# Shaping a minibinder against endonuclease V

The starting design is a 63-residue minibinder that rests its second and third helices and its tail against bacterial endonuclease V.

Target sequence: MIACIDVDYRQAADGEPTVAIAACVVLQSWLASEAVAEVVHRIDSVPVYVPGEFYRRELPCVLAVLEQVVQRIHLVVVDGYVVLDEAGTLGLGGHLHAALGGDVAVVGVAKSPFRGNEAAIEVVRGEGKRPLYVTALGVEPAVAAEDLRRMHGRFRLPTMLKRVDRLCRDA

Starting design: MKEIRKAKLSDDITIEFPAGGELDRALEDPRNIPGMLVAYELTGSVDEAFELFKRVRSRIEIR

Predicted structure:
Amino acid sequence: MIACIDVDYRQAADGEPTVAIAACVVLQSWLASEAVAEVVHRIDSVPVYVPGEFYRRELPCVLAVLEQVVQRIHLVVVDGYVVLDEAGTLGLGGHLHAALGGDVAVVGVAKSPFRGNEAAIEVVRGEGKRPLYVTALGVEPAVAAEDLRRMHGRFRLPTMLKRVDRLCRDA
Amino acid sequence: MKEIRKAKLSDDITIEFPAGGELDRALEDPRNIPGMLVAYELTGSVDEAFELFKRVRSRIEIR
């Protein structure tokens, strides 16, 4: 199955640790209009942020919610980039791919361009002209981009990617 | 007395654990270090990190 994951960070009160809400929707296929499972997991103390390594805060949260999934997963979708440039500098999704042993596909879907990232494939969906930006490891980026284009929904953001964003924000 | 093994998970993180066990064997494969590092950053405990690492890997269908 396919796991789509997103994380929302909550403003901490004075002196309190940062809290994260991670969500995962599990899909039977890229074309799914409904999740076969939805998981929401609270992380009460987010690991220490390391400047210059933006993935270090989010990656533990992604693993925490993924551990709660009982289905077998062959591909993971994250909000953001797998690679940051043509040289293969790793983004969040690239570090996730490594953390999963380098054997499972990871697809990154970003809503904003990353300066100098010519490795990303632009995908236009719905009536607008603002693309989504696709990177991948463990699967051909062009194949992942076509799968994203075919995902359910008539808007720029596919139904299921909007669903996982809402799950973590609304929890 | 069993030998204590050290493994470097990152430039800033070195863990200690008994030699000869399942964790010692797992860390012989450098492909397992990134996942163990993330699990350790989440849990703060070598034993809890290795249990989490194993559970996450059991959910992944390798193709």

On binder helix 2, V38 and L42 cover a nonpolar patch formed by target L59, P60, L63 and A64. On either side, binder R31 and E41 make salt bridges with target D103 and R56, respectively. Helix 3 crosses target E67, and the backbone of binder R59 and E61 hydrogen bonds to that of target I73.

Every structure and outcome here is a computer prediction, with nothing measured in a lab. Each step changes the binder that is the running best, initially the starting design.

## Helix 2 and the tail

Q: What does A39M + I62K do? Binder A39 grazes target L63, and I62 in the binder's tail rests on target D103.

A: The variant ranks far worse and has no reliable placement on the target. With no contacts to inspect, neither change can be singled out.

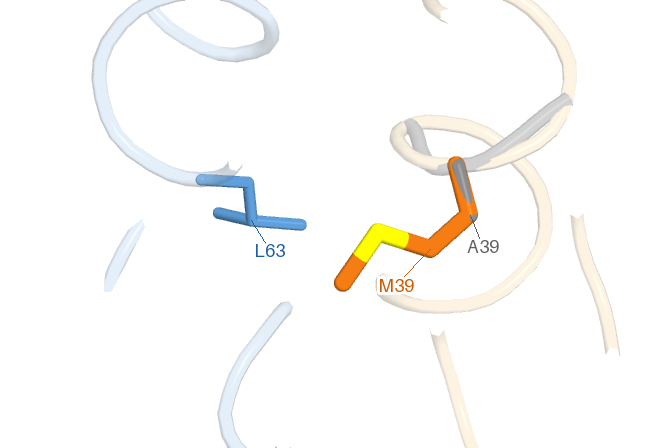
A39M near target L63, with the variant laid onto the earlier pose, the old side chain in gray, the new in orange and target residues in blue. Throughout, dashed lines are the polar contacts of just the one model drawn; the discussion ignores those that don't recur across predictions.

Q: What about L37N + I62K? Binder L37 has no consistent target partner, and the isoleucine against target D103 is again replaced.

A: This pair is predicted to weaken binding, and the pose is uncertain. Asparagine is a poor helix former and may unsettle helix 2, though the lysine could also contribute.

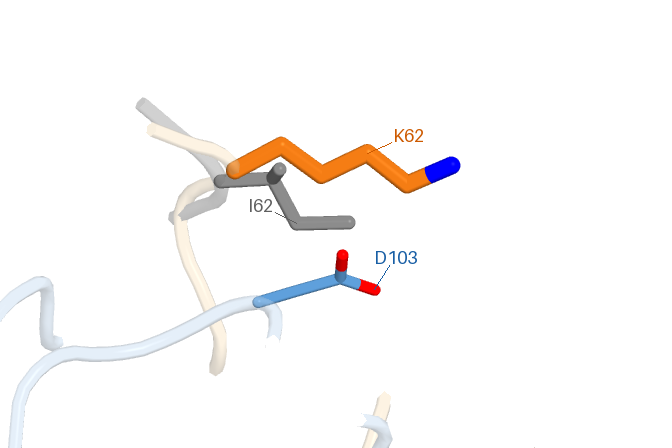
I62K beside target D103.

## Helix 3 and its neighbors

Q: How does L52R + V56W + I62K fare? Binder L52 and V56 both lie against target E67, and binder I62 against target D103.

A: It is expected to be a stronger binder and becomes the running best. Binder R52 forms a salt bridge with target E67, and binder W56 spans target L63 and E67, while the lysine only brushes target D103. Helix 2 gives up some nonpolar packing. Pairing a positive charge with the glutamate plausibly helps, but the three changes share the credit.

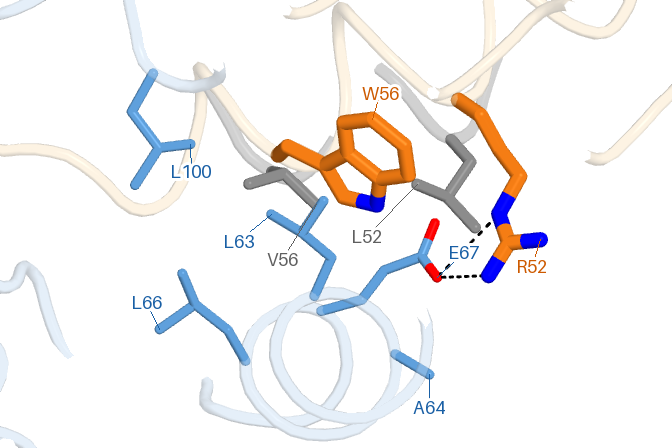
V56W and L52R among target L63, A64, L66, E67 and L100.

Q: What follows from G35N + E61D? Binder G35 skims target A98 and A99. Binder E61 lies against target R72 and H74 and pairs backbones with target I73.

A: The result is a much poorer predicted binder, with no dependable pose. Aspartate keeps the charge but is shorter and less suited to an extended backbone, so the pairing may suffer. Polar asparagine may also sit badly beside the target's alanines.

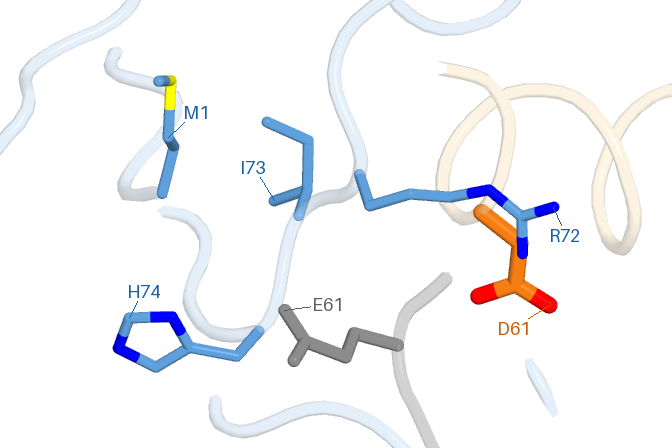
E61D laid onto the earlier pose, near target R72, I73 and H74.

Q: And G35W + W56Y + E61W? This alters the same glycine and glutamate, plus the tryptophan covering target L63 and E67.

A: It ranks far worse, and no trustworthy complex emerges. The new tryptophans may be too bulky for their sites, but their effects cannot be separated from the tyrosine's.

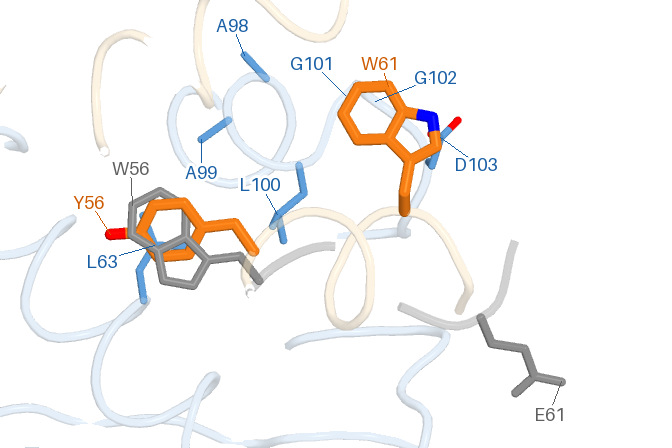
E61W and W56Y laid onto the earlier pose, with target L63 and A98 through D103.

Q: What happens with R52K + W56R? Binder R52 pairs with target E67, and binder W56 touches both that glutamate and target L63.

A: Predicted binding weakens greatly, leaving the binder's position unresolved. Extra positive charge near the glutamate is apparently not enough, perhaps because arginine is a poor cover for the target's leucine.

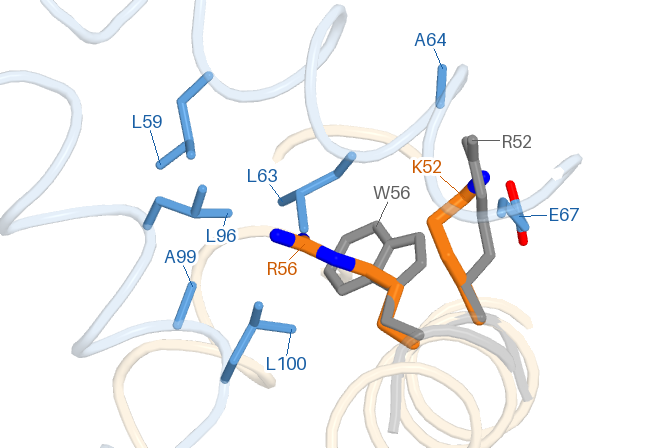
W56R and R52K laid onto the earlier pose, around target L63, E67 and L100.

Q: How about R52H + W56L + K62V? The same helix 3 residues over target L63 and E67 change, along with the lysine that brushes target D103.

A: This is expected to be a far weaker binder. Binder H52 hydrogen bonds to target E67 in place of the salt bridge, binder L56 touches target L63, L66 and E67, and the valine finds no steady partner. Binder R31 and R57 also lose contacts around target L100 to D103. The leucine's packing seems unable to offset these losses.

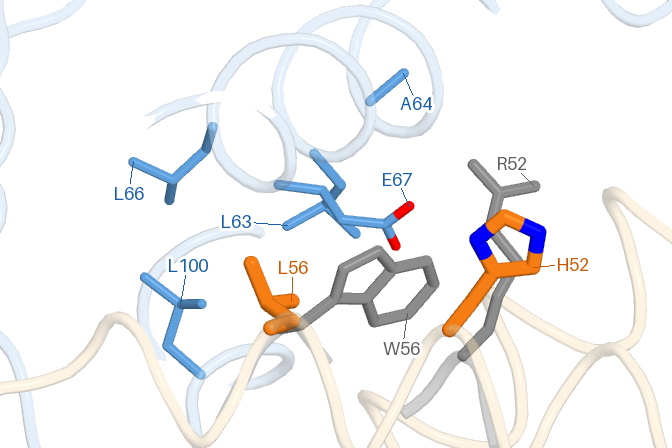
W56L and R52H with target L63, A64, L66, E67 and L100.

## The charged rim and the nonpolar patch

Q: What does R31W + E41K + R57E do? Binder R31 and R57 both form salt bridges with target D103, and binder E41 forms one with target R56.

A: It ranks far worse and cannot be placed with confidence. Repulsion is a likely cause, since two changes put like charges face to face while the third removes a positive partner.

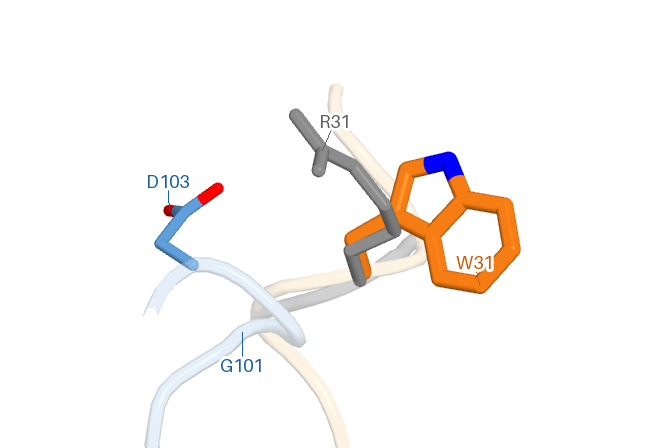
R31W laid onto the earlier pose, beside target G101 and D103.

Q: What comes of K2S + L42V? Binder K2 makes no lasting target contact, while binder L42 sits on target P60.

A: The pair is predicted to strengthen binding, and both changes join the running best. The valine still sits on target P60, and the serine stays out of contact. The contacts do not explain the gain.

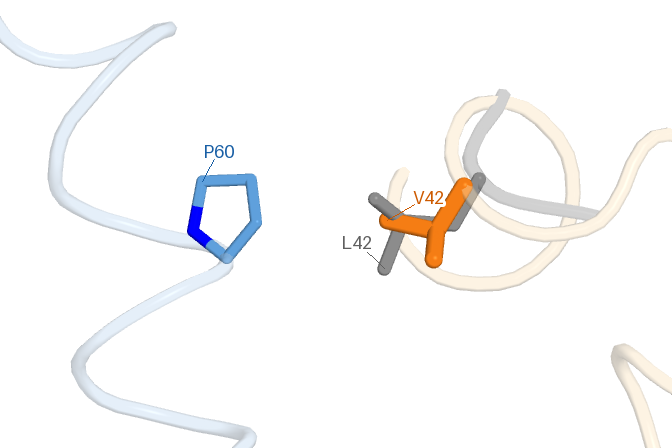
L42V against target P60.

Q: How does A39M + W56V turn out? Binder A39 now has no steady partner, and binder W56 lies on target L63 and E67, hydrogen bonding to the latter.

A: It ranks better and is carried forward. Binder M39 reaches target L63, the restored valine touches target E67, and binder V38 regains target P60. Methionine may take over the leucine coverage that tryptophan supplied. A39M also appears in the much poorer first step, so its value may depend on its neighbors.

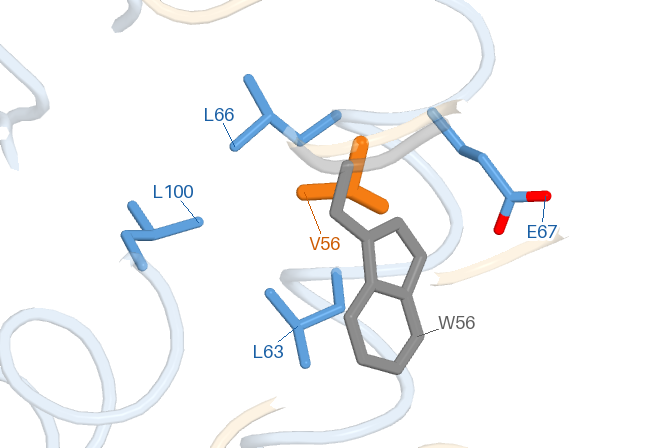
W56V near target L63, L66, E67 and L100.

## The backbone pairing and the rim

Q: What about E41D + R59Y + R63Q? Binder E41 pairs with target R56. Binder R59 hydrogen bonds to the backbone of target E67, V69 and I73, and binder R63 grazes target D103, A105 and G138.

A: The variant is a far poorer predicted binder. The shorter aspartate scarcely reaches target R56, neither tyrosine nor glutamine holds a contact, and binder E61 lets go of target I73 and H74. Release of the backbone pairing probably accounts for much of the drop.

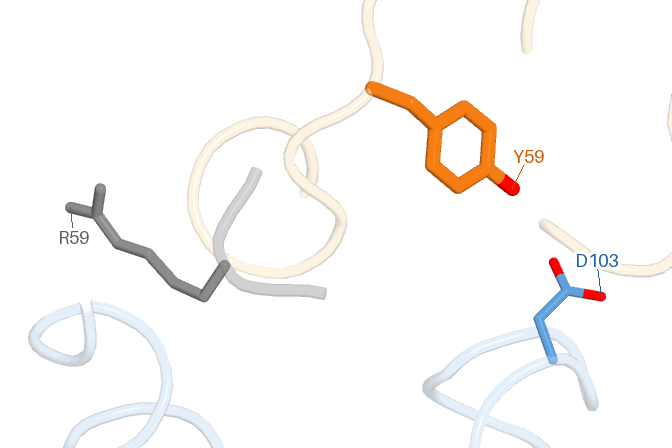
R59Y with target D103, the old binder laid onto the new pose.

Q: What is the effect of R57P + R59D? Binder R57 engages target L100 and D103, and binder R59 holds the target backbone at E67, V69 and I73.

A: It is predicted to weaken binding sharply, with no reliable pose. Proline may distort the end of helix 3, and an aspartate side chain cannot donate hydrogen bonds to backbone carbonyls as arginine does.

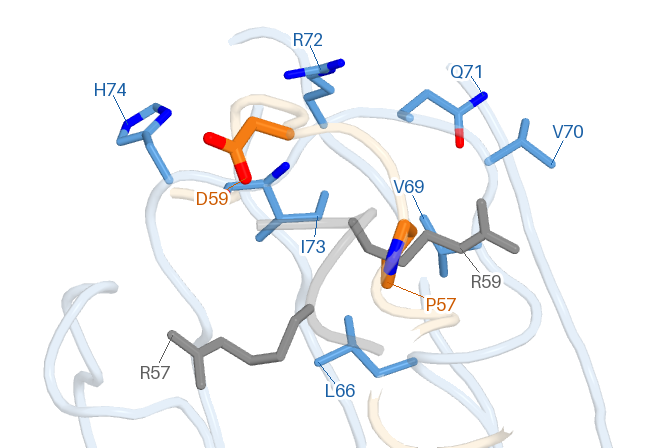
R59D and R57P laid onto the earlier pose, near target L66 and V69 through H74.

Q: Where does R31Y + M39N + R52K land? Binder R31 meets target G101 and D103, binder M39 covers target L63, and binder R52 pairs with target E67.

A: It ranks far worse. Lysine preserves the salt bridge to target E67, but tyrosine only skims target A98 and G101, and asparagine leaves target L63. Binder V38 and R55 lose some packing too. The changes at binder positions 31 and 39 therefore look the likelier causes.

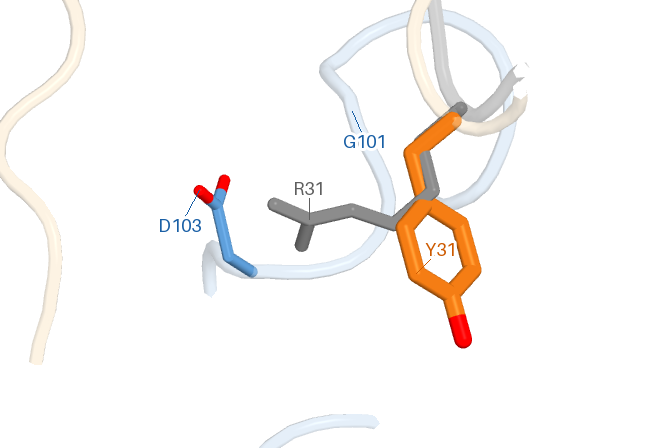
R31Y beside target G101 and D103.

Q: What does G35Y + R52F + E61R bring? Binder G35 lightly touches target A99, binder R52 pairs with target E67, and binder E61 runs along target I73 and H74.

A: A much weaker binder is expected, and its placement is uncertain. Phenylalanine cannot form a salt bridge, and the new arginine may be repelled by target R72. The tyrosine's part is unknown.

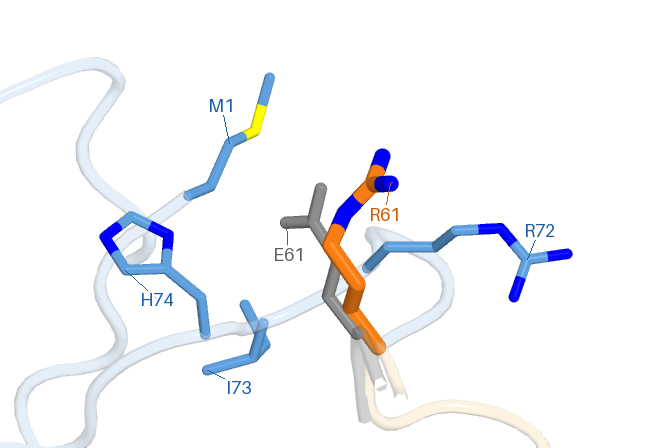
E61R near target M1, R72, I73 and H74.

## Around the edges of the nonpolar patch

Q: How does P34W + I60L fare? Binder P34 rests on target A98, and binder I60 on target L100 and V104.

A: It ranks worse. The tryptophan spreads over target Y55, L59, A98 and A99 and hydrogen bonds to the backbone of target H95, while leucine keeps isoleucine's partners. Binder R57 shifts its hydrogen bond from target L100 to A99 and loses its salt bridge. The large ring may nudge the binder out of position despite touching more surface.

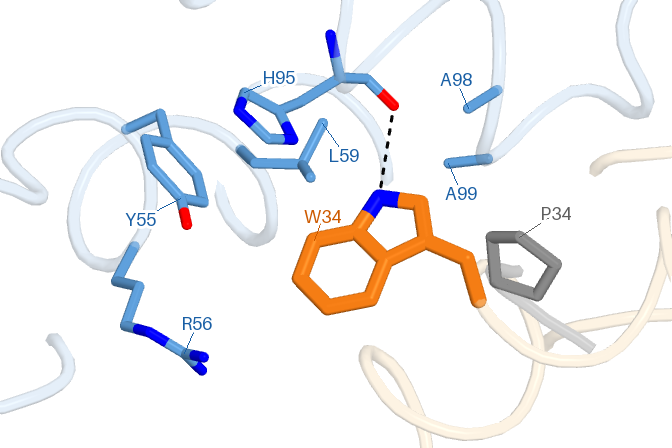
P34W among target Y55, L59, H95, A98 and A99.

Q: What about V38Q + E61Y? Binder V38 nestles among target L59, P60 and L63, while binder E61 lies along target I73 and H74.

A: This is a far poorer predicted binder. Tyrosine keeps the backbone pairing and adds packing on target R72 and I73, but glutamine loses target P60, and binder I60 trades target L100 for I73. A polar amide in the nonpolar patch is a plausible cost, though it is not tested alone.

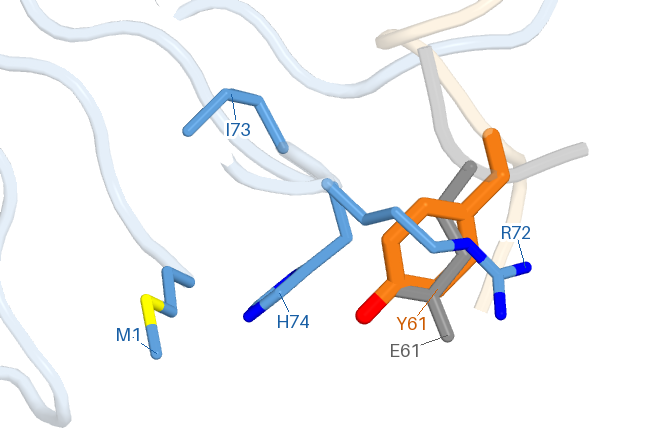
E61Y with target M1, R72, I73 and H74.

Q: What happens with A7V + F17Y + G35L? Binder A7 and F17 lie in strands with no regular target contact, and binder G35 just reaches target A99.

A: The variant ranks about the same, so the running best stands. Leucine meets target L63 and A99, the strand residues stay out of contact, and binder R57 loses its packing on target L100. There seems to be room for a nonpolar side chain at binder position 35, without a clear benefit.

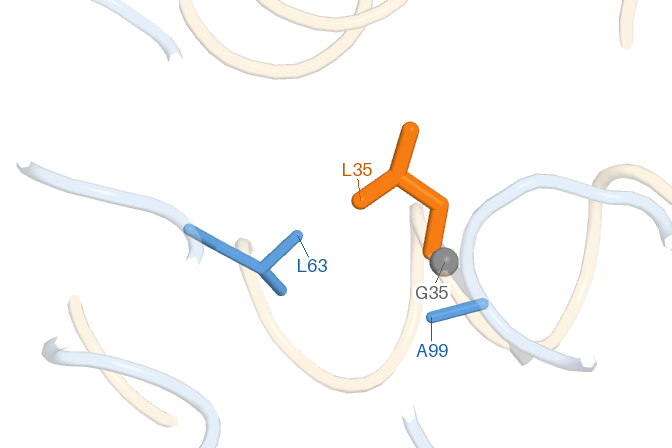
G35L near target L63 and A99.

Q: What does R57V + R63K do? Binder R57 lies on target L100, hydrogen bonds to its backbone and pairs with target D103. Binder R63 makes only glancing contacts.

A: Predicted binding is essentially unchanged, and the pair is not kept. Neither new residue holds a target contact, but binder V56 gains target L66 and L100, which may compensate. Binder R57 thus looks replaceable, suggesting that the earlier drops involving it reflect the particular replacements or their companion changes.

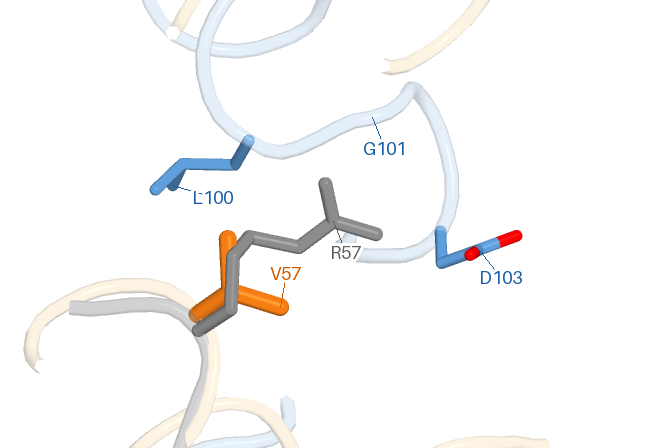
R57V near target L100, G101 and D103.

Q: How does P34W + V42W turn out? Binder P34 touches target A98, and binder V42 touches target P60.

A: It ranks far worse. Binder W34 again spreads over the surface around target Y55 and H95, binder W42 reaches target I43, P60 and A64, and binder R59 loses its packing on target V69. Two large rings may strain the fit, but the contacts do not clearly explain so large a drop.

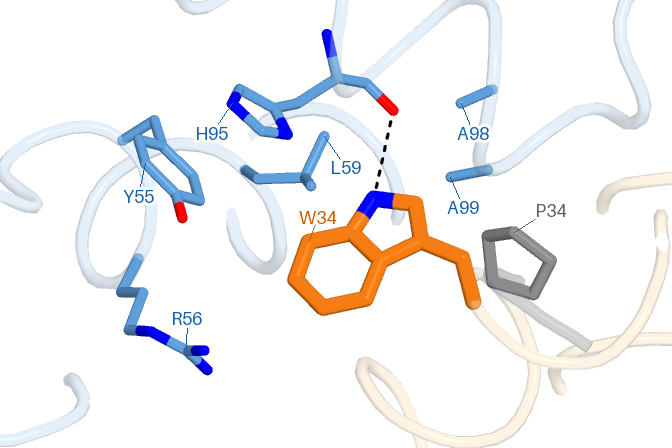
P34W with target Y55, R56, L59, H95, A98 and A99.

## The whole interface

The best design overall is the one produced by A39M + W56V, and it ranks far better than the start, with a confidently predicted interface. It carries K2S + A39M + L42V + L52R + I62K, with binder position 56 back at its original valine.

Final design: MSEIRKAKLSDDITIEFPAGGELDRALEDPRNIPGMLVMYEVTGSVDEAFERFKRVRSRIEKR

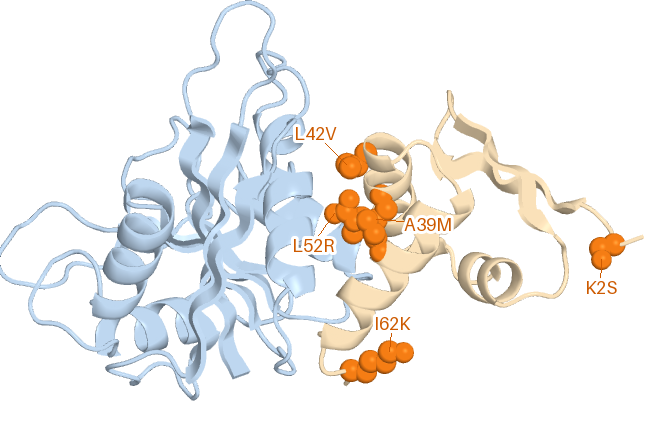
The final complex, with the target in pale blue, the binder in pale orange and side chains that differ from the start as orange spheres.

The predictions favor moderately sized nonpolar side chains over target L59, P60 and L63, supplied here by binder V38, M39 and V42. Around them they favor complementary charges: binder R52 and R55 at target E67, binder E41 at target R56, and binder R31 at target D103. They also favor keeping binder R59 and E61 paired with the backbone of target I73, with nonpolar binder I60 against target L100 and V104. Binder positions 35 and 57 appear more forgiving, accepting leucine and valine, respectively.

Because the changes come in groups, these preferences are inferences. The predictions argue against polar amides in the nonpolar patch, reversed charges at the rim, proline near the end of helix 3, and tryptophans along helix 2, even when they add contacts.